Designing a minibinder for a ribosomal protein acetyltransferase

How can a small protein grip a site where greasy side chains lie among charged ones? Burying the former is favorable, but stripping water from the latter is costly unless they find new partners. That problem arises on this target, a ribosomal-protein-L7p-serine acetyltransferase from Cyclobacteriaceae. Every structure here is computed, and so is every verdict on whether a change helps binding, harms it or leaves it alone.

Target sequence: MKIELDPDFCLHPLQPSYAKSLFGILTGHRSHFSRWLPFVNDLFSIEQTEKYIRESQLLWAAKRDFSFAILKNNRARGLISAKDLNWLEKSTELGYWLDPTLQNKGIMTNALNCLIEFLIREHGFRTFWIKCAQSNLSSQRVAIKAGFALMGVESREGRENAEIFHIYCREA

Starting binder: MRARRYIIYLYRRDPRGRMVLVREWFFRTRDRNIVSRWLDYNRGRWDRDGSREYDFRIVELPEA

In silico complex, binder last:
Amino acid sequence: MKIELDPDFCLHPLQPSYAKSLFGILTGHRSHFSRWLPFVNDLFSIEQTEKYIRESQLLWAAKRDFSFAILKNNRARGLISAKDLNWLEKSTELGYWLDPTLQNKGIMTNALNCLIEFLIREHGFRTFWIKCAQSNLSSQRVAIKAGFALMGVESREGRENAEIFHIYCREA
Amino acid sequence: MRARRYIIYLYRRDPRGRMVLVREWFFRTRDRNIVSRWLDYNRGRWDRDGSREYDFRIVELPEA
């Protein structure tokens, strides 16, 4: 199955054949991604990316997460996930990243809209959350353009380097 | 209706039975059901097995 965005882009469930492209993007822009994705600091082999993808397939089968590659002309250029799917409340948290060379072209906003519409239509989901660091302005702009509203903030007491996160919500 | 302000506290019970603050959320919304939805979503993440290791408390702040 796949979710069409436009003639050049679609969302496709993660699969091992995407590992080389995704690994290359993450490690090729390591300083950019490690600011928001700490695991990138310890990402040194394509096997780690292949393992992540296989784990995402297990989480999909268990209905815990639905993770997608963002494909440009059939080449994986980013990732968008519906995480911690709550089937009772029909709610989920969305996470995403995109090849920096493709940013600021509306691609992620379109991906969010299409994934949300798929979840509403096919599974009856109604509440969507995005949590992003206060300093991650790019991720926040994407959420706002995709119709999310800032509802709150999260702080973590008792941590020396506590991070402040903004909590965005969109409801069906 | 006017937007109301809420704080949600998440505590974890330590081995001595003491409650340790783990997370603090601040919400401002006209729809208090948003706060309930956030709480329910997080209860499903933090307290999956019903162990009572985690406790949530909601405080609605008074109007100015």
């Amino acid at each position: 199955m796949k979710i069409e965005l436009d003639p050049d882009f679609c969302l496709h469930p993660l699969q091992p054949s995407y590992a080389k492209s995704l690994f290359g993007i993450l490690t090729g822009h390591r300083s950019h991604f490690s600011r928001w994705l700490p695991f990138v600091n310890d990402l040194f082999s394509i096997e780690q990316t292949e393992k992540y993808i296989r784990e995402s397939q297990l989480l999909w089968a268990a209905k815990r997460d639905f993770s997608f590659a963002i494909l440009k002309n059939n080449r994986a250029r980013g990732l968008i996930s519906a995480k911690d799917l709550n089937w009772l409340e029909k709610s989920t948290e969305l996470g995403y990243w995109l090849d920096p060379t493709l940013q600021n072209k509306g691609i992620m906003t379109n991906a969010l809209n299409c994934l949300i519409e798929f979840l509403i239509r096919e599974h009856g989901f109604r509440t969507f959350w995005i949590k992003c660091a206060q300093s991650n302005l790019s991720s926040q702009r994407v959420a706002i353009k995709a119709g999310f509203a800032l509802m709150g903030v999260e702080s973590r007491e008792g941590r020396e380097n506590a991070e402040i996160f903004h909590i965005y919500c969109r409801e069906a | 209706m006017r937007a109301r302000r809420y704080i949600i506290y998440l505590y974890r019970r330590d081995p001595r039975g003491r409650m340790v603050l783990v997370r603090e959320w601040f919400f401002r919304t006209r729809d208090r059901n948003i706060v309930s939805r956030w709480l329910d979503y997080n209860r499903g993440r933090w307290d999956r097995d019903g162990s009572r290791e985690y406790d949530f408390r909601i405080v609605e702040l008074p109007e100015a």

The 64-residue binder meets the target with its second strand and first helix. Each trial mutates the best binder so far, the incumbent, and is compared with it.

Trial 1. I58L alters a residue in the binder's third strand that makes no lasting contact with the target. The variant outperforms the start in silico and becomes the incumbent. L58 also stays clear of the target. Elsewhere, binder Y41 gains hydrogen bonds to the backbone of target K83 and E93, while binder F27 and R28 lose contacts. Any benefit is presumably indirect.

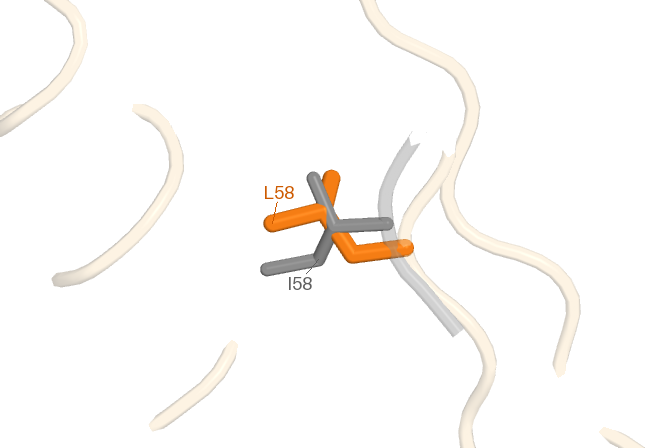
I58L, with no target residue near enough to draw; close-ups show the old side chain in gray, the new in orange and target residues in blue. Dashes in these pictures mark polar contacts in a single prediction; a bond that most other predictions lack is treated as absent in the text.

Trial 2. E24D shortens a strand residue whose backbone bonds to target S155, and R45L replaces a helix arginine that forms salt bridges with target D84 and E93. The modelled interface deteriorates sharply. No reliable binding arrangement emerges. Losing those bridges is a plausible cause, but the mutations cannot be separated.

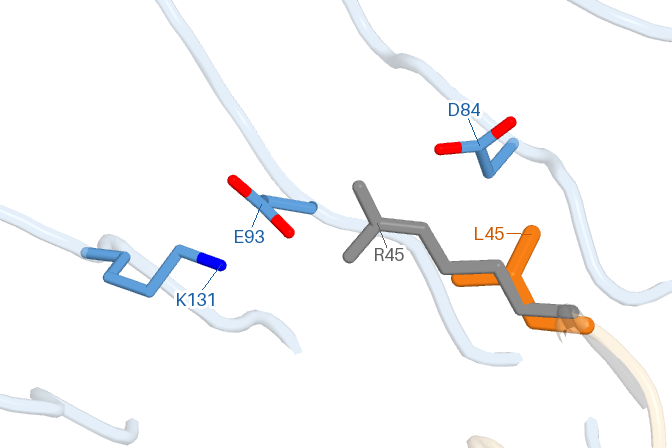
R45L laid onto the earlier design's pose, with target D84, E93 and K131.

Trial 3. R37Q removes the charge from a helix residue that forms a salt bridge with target E171. By the model, this variant is far less likely to bind. Q37 hydrogen-bonds to target T127 and E171, but neutral bonds apparently cannot replace the charge pair.

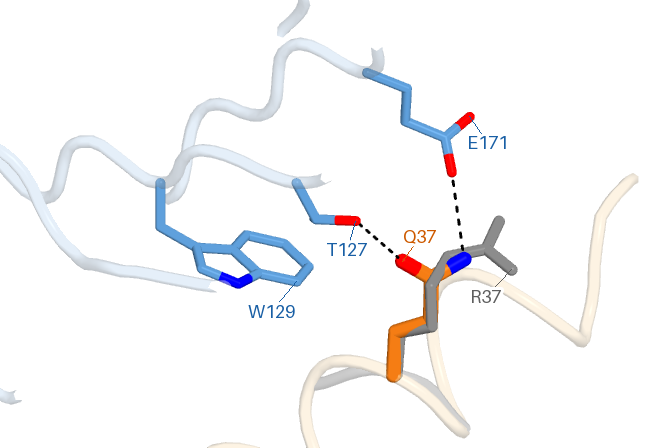
R37Q with target T127, W129 and E171.

Trial 4. R37E reverses the charge of that same partner of target E171. The mutation is predicted to be severely damaging. E37 bonds to target T127 but sets one carboxylate beside another. With binder D31 also nearby, E171 probably needs a positive neighbor.

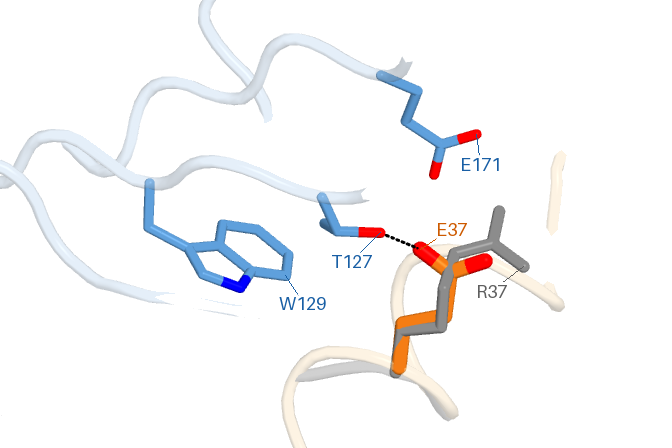
R37E with target T127, W129 and E171.

Trial 5. E24R and D40R turn two acids into bases. E24 has a backbone bond to target S155, while D40, on the helix, lies against the like-charged target E89. The pair is predicted to be advantageous and joins the incumbent. R24 keeps the backbone bond and adds a salt bridge to target E157, and R40 turns repulsion from E89 into attraction. Either or both may account for the gain.

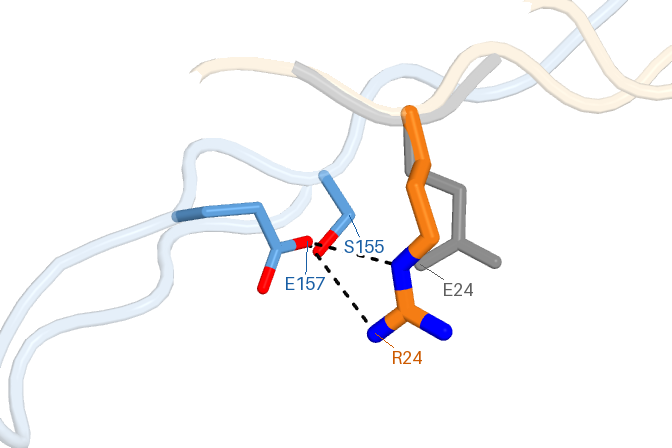
E24R with target S155 and E157.

Trial 6. W38Y shrinks a helix ring touching target W129, K131 and I167. R48N replaces a loop arginine that pairs with target D84 and rests against target R64. The variant underperforms in silico. Y38 no longer reaches K131, and N48 has no stable contact, so reduced packing, the lost charge pair or both could be responsible.

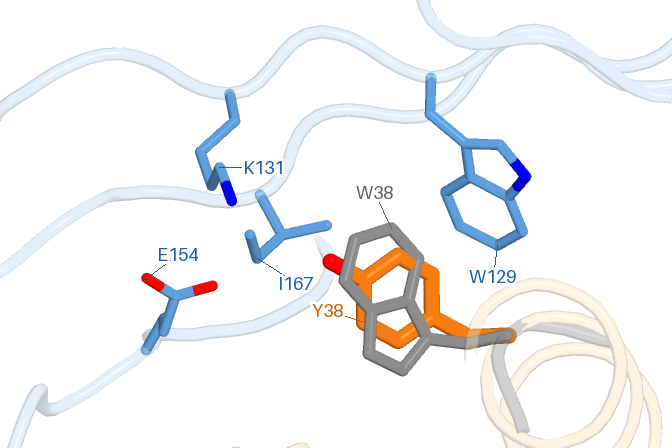
W38Y with target W129, K131, E154 and I167.

Trial 7. R40S puts a small neutral side chain in place of the arginine paired with target E89. Binding becomes less likely, by the model. S40 still touches E89 but forms no salt bridge, which suggests that the arginine contributes through its charge or its reach.

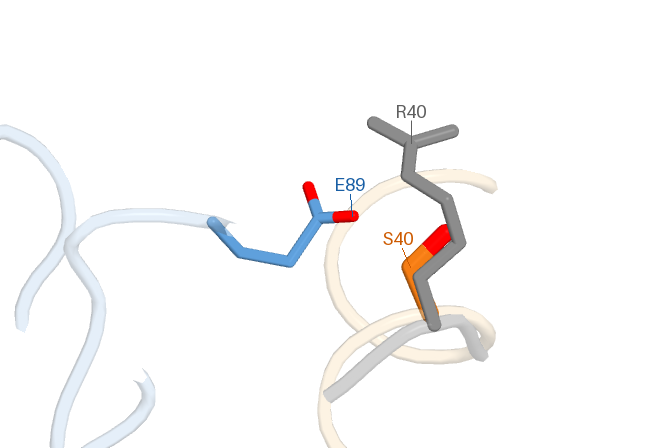
R40S with target E89.

Trial 8. Y41Q removes a helix ring that lies against target D84, N86, S91, T92, E93 and W129 and bonds to nearby backbone. R48Q removes the loop's salt bridge to target D84. The modelled interface deteriorates. Q41 hydrogen-bonds to target S91 and the D84 backbone but loses the broad packing, and Q48 lets go of the target. Contacts regained by binder F27 and R28 apparently do not offset these losses.

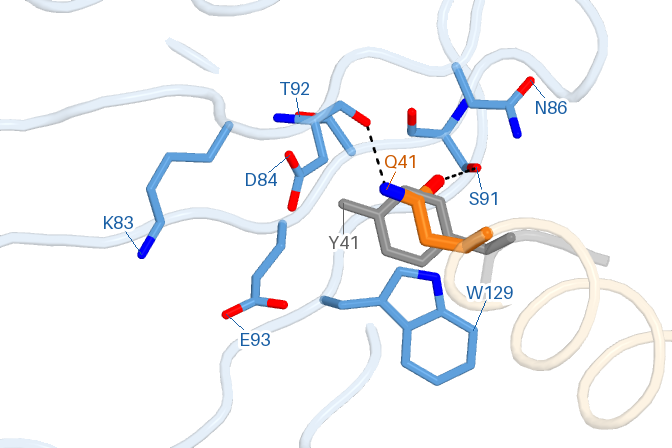
Y41Q with target K83, D84, N86, S91, T92, E93 and W129.

Trial 9. F27Y adds a hydroxyl to a strand ring resting on target M151 and G152. The variant underperforms by a wide margin in silico. Y27 keeps both contacts and also reaches target I167, so the contacts do not explain the drop. One possibility is the cost of burying an unpaired hydroxyl in a nonpolar patch.

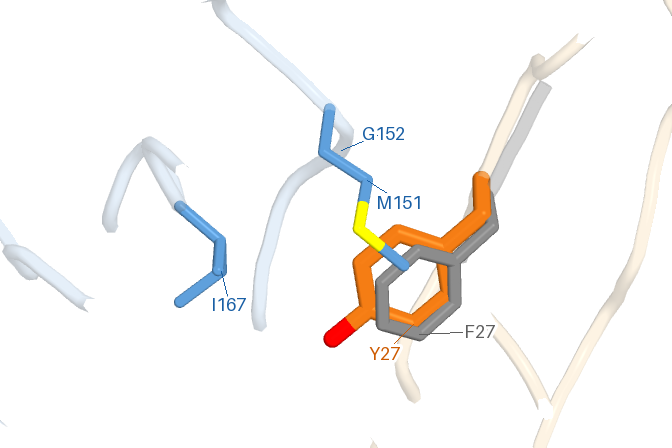
F27Y with target M151, G152 and I167.

Trial 10. R23A trims a strand arginine that pairs with target E154 and touches target R156, while R37M removes the charge facing target E171. Together they are predicted to be highly damaging. A23 touches only R156, M37 meets E171 without a salt bridge, and binder R24 loses its packing against target E157. Given trials 3 and 4, position 37 could suffice to explain the result.

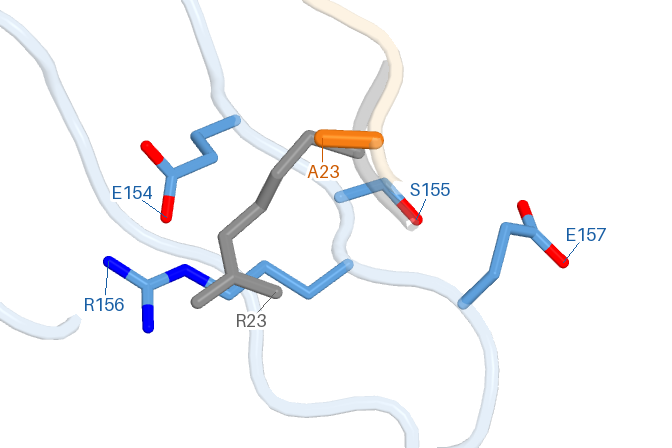
R23A with target E154, S155, R156 and E157.

Trial 11. W38V and Y41L make both helix rings beside target W129 aliphatic. W38 also touches target K131 and I167, and Y41 covers the patch around target T92. The variant is much less likely to bind, by the model. It has no dependable placement on the target. Smaller side chains may leave this surface poorly filled, though neither mutation is tested alone.

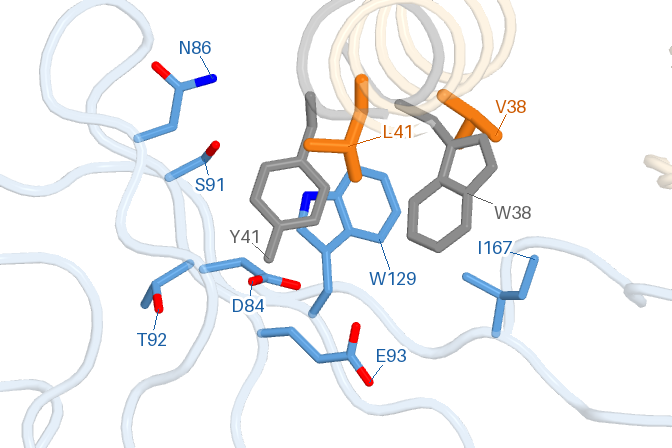
Y41L and W38V with target D84, N86, S91, T92, E93, W129 and I167.

Trial 12. I34V takes a methyl group from a helix residue touching target W129, M151 and E171. The mutation is predicted to be tolerated, with no clear gain, so I34 stays. V34 loses E171 but keeps W129 and M151, probably the more useful partners for a nonpolar side chain.

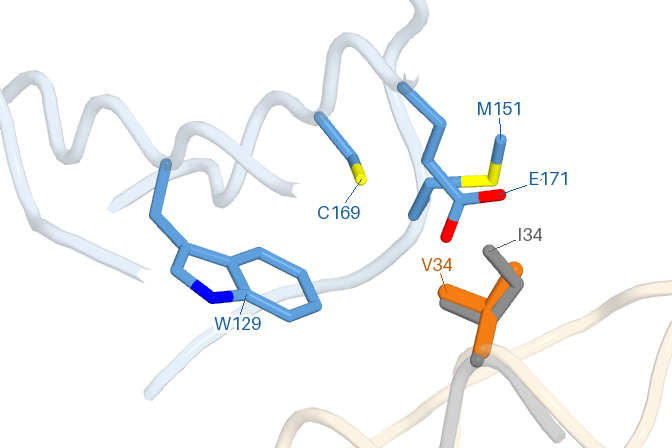
I34V with target W129, M151, C169 and E171.

Trial 13. L21W enlarges a strand residue that leans on target E157. The variant performs about as well in silico, and the incumbent stands. W21 spreads across target S155, R156 and E157, but binder R24 loses its salt bridge to E157. The gain and loss may cancel.

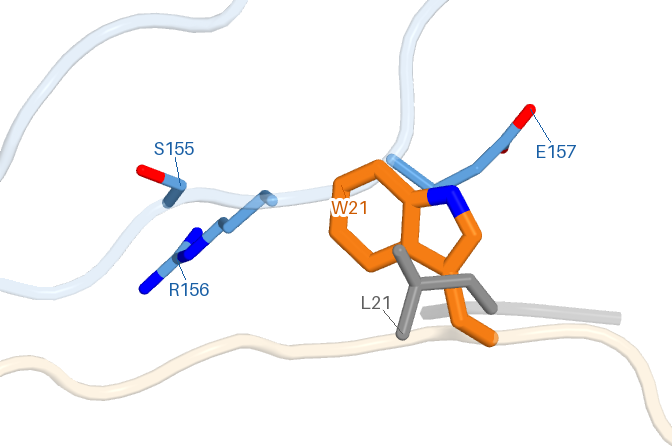
L21W with target S155, R156 and E157.

Trial 14. R23Y and R40N neutralize the arginines paired with target E154 and E89, respectively. The modelled interface is about as good as before, and neither mutation is kept. Y23 lies against target E154 and R156, and N40 still touches E89, so these salt bridges seem dispensable in this combination. Relieving the repulsion between binder R23 and target R156 may offset their loss, or asparagine may suit position 40 better than serine does.

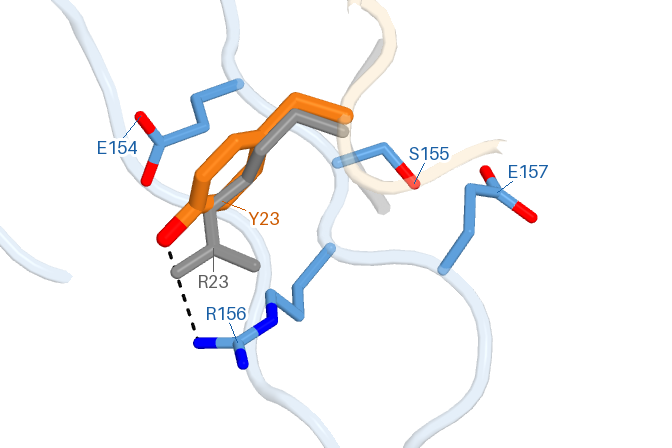
R23Y with target E154, S155, R156 and E157.

Trial 15. R37K exchanges the base facing target E171, and Y41F removes the hydroxyl from the ring that bonds to the backbone of target K83, D84 and E93. This variant outperforms the incumbent in silico and replaces it. K37 keeps the salt bridge, while F41 keeps the packing without the hydrogen bonds. Charge at 37 and a ring at 41 appear to be the essentials, but the contacts do not reveal which mutation brings the gain.

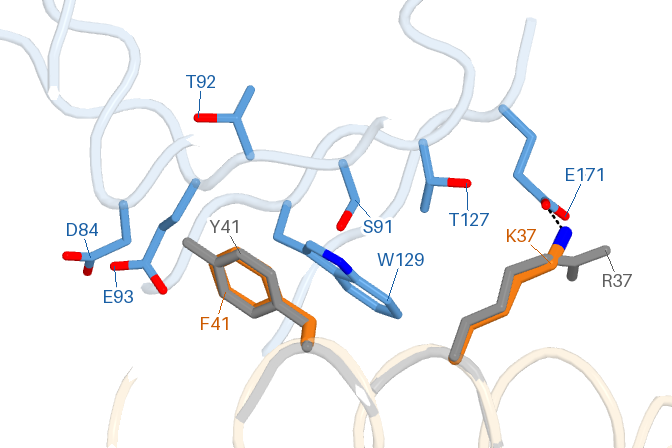
Y41F and R37K with target D84, S91, T92, E93, T127, W129 and E171.

Trial 16. W25Y and F26Y alter neighboring strand rings. W25 hydrogen-bonds to target E154 and touches target I167, while the F26 backbone bonds to target V153. By the model, binding is about equally likely, so the incumbent remains. Y25 keeps the E154 bond but loses I167, and Y26 keeps its backbone bond and adds side-chain contact with V153. Preserving both bonds may explain the tolerance.

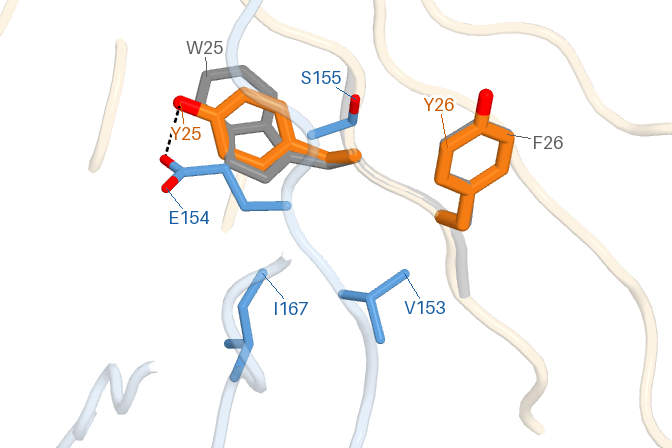
W25Y and F26Y with target V153, E154, S155 and I167.

The best design comes from trial 15 and carries E24R, R37K, D40R, Y41F and I58L. It far outperforms the start in silico, and its interface is predicted with confidence.

Final binder: MRARRYIIYLYRRDPRGRMVLVRRWFFRTRDRNIVSKWLRFNRGRWDRDGSREYDFRLVELPEA

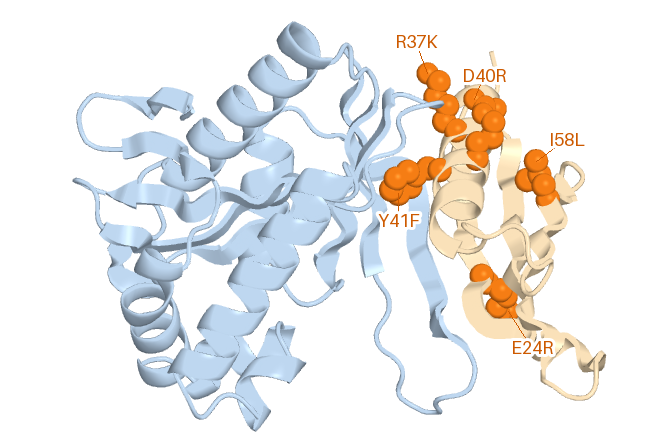
The final complex, with the target pale blue, the binder pale orange and side chains that differ from the start as orange spheres.

The predictions favor a binder strand whose backbone at positions 22, 24 and 26 pairs with target E157, S155 and V153. Beside it, they favor phenylalanine at binder 27 over target M151 and G152, and isoleucine or valine at 34 against target W129 and M151. Large rings at binder 38 and 41, here tryptophan and phenylalanine, cover W129 and its surroundings, although the evidence for both comes from paired mutations.

Among charges, the clearest predicted preference is lysine or arginine at binder 37, facing target E171. Arginines at 24, 40 and 45 also meet target acids, with less decisive support, while positions 21, 23, 25 and 26 accept the aromatic replacements tried. The predictions argue against a neutral or acidic residue at 37, tyrosine at 27 and serine at 40 and, more tentatively, against shrinking the rings at 38 and 41 or removing the arginines at 45 and 48.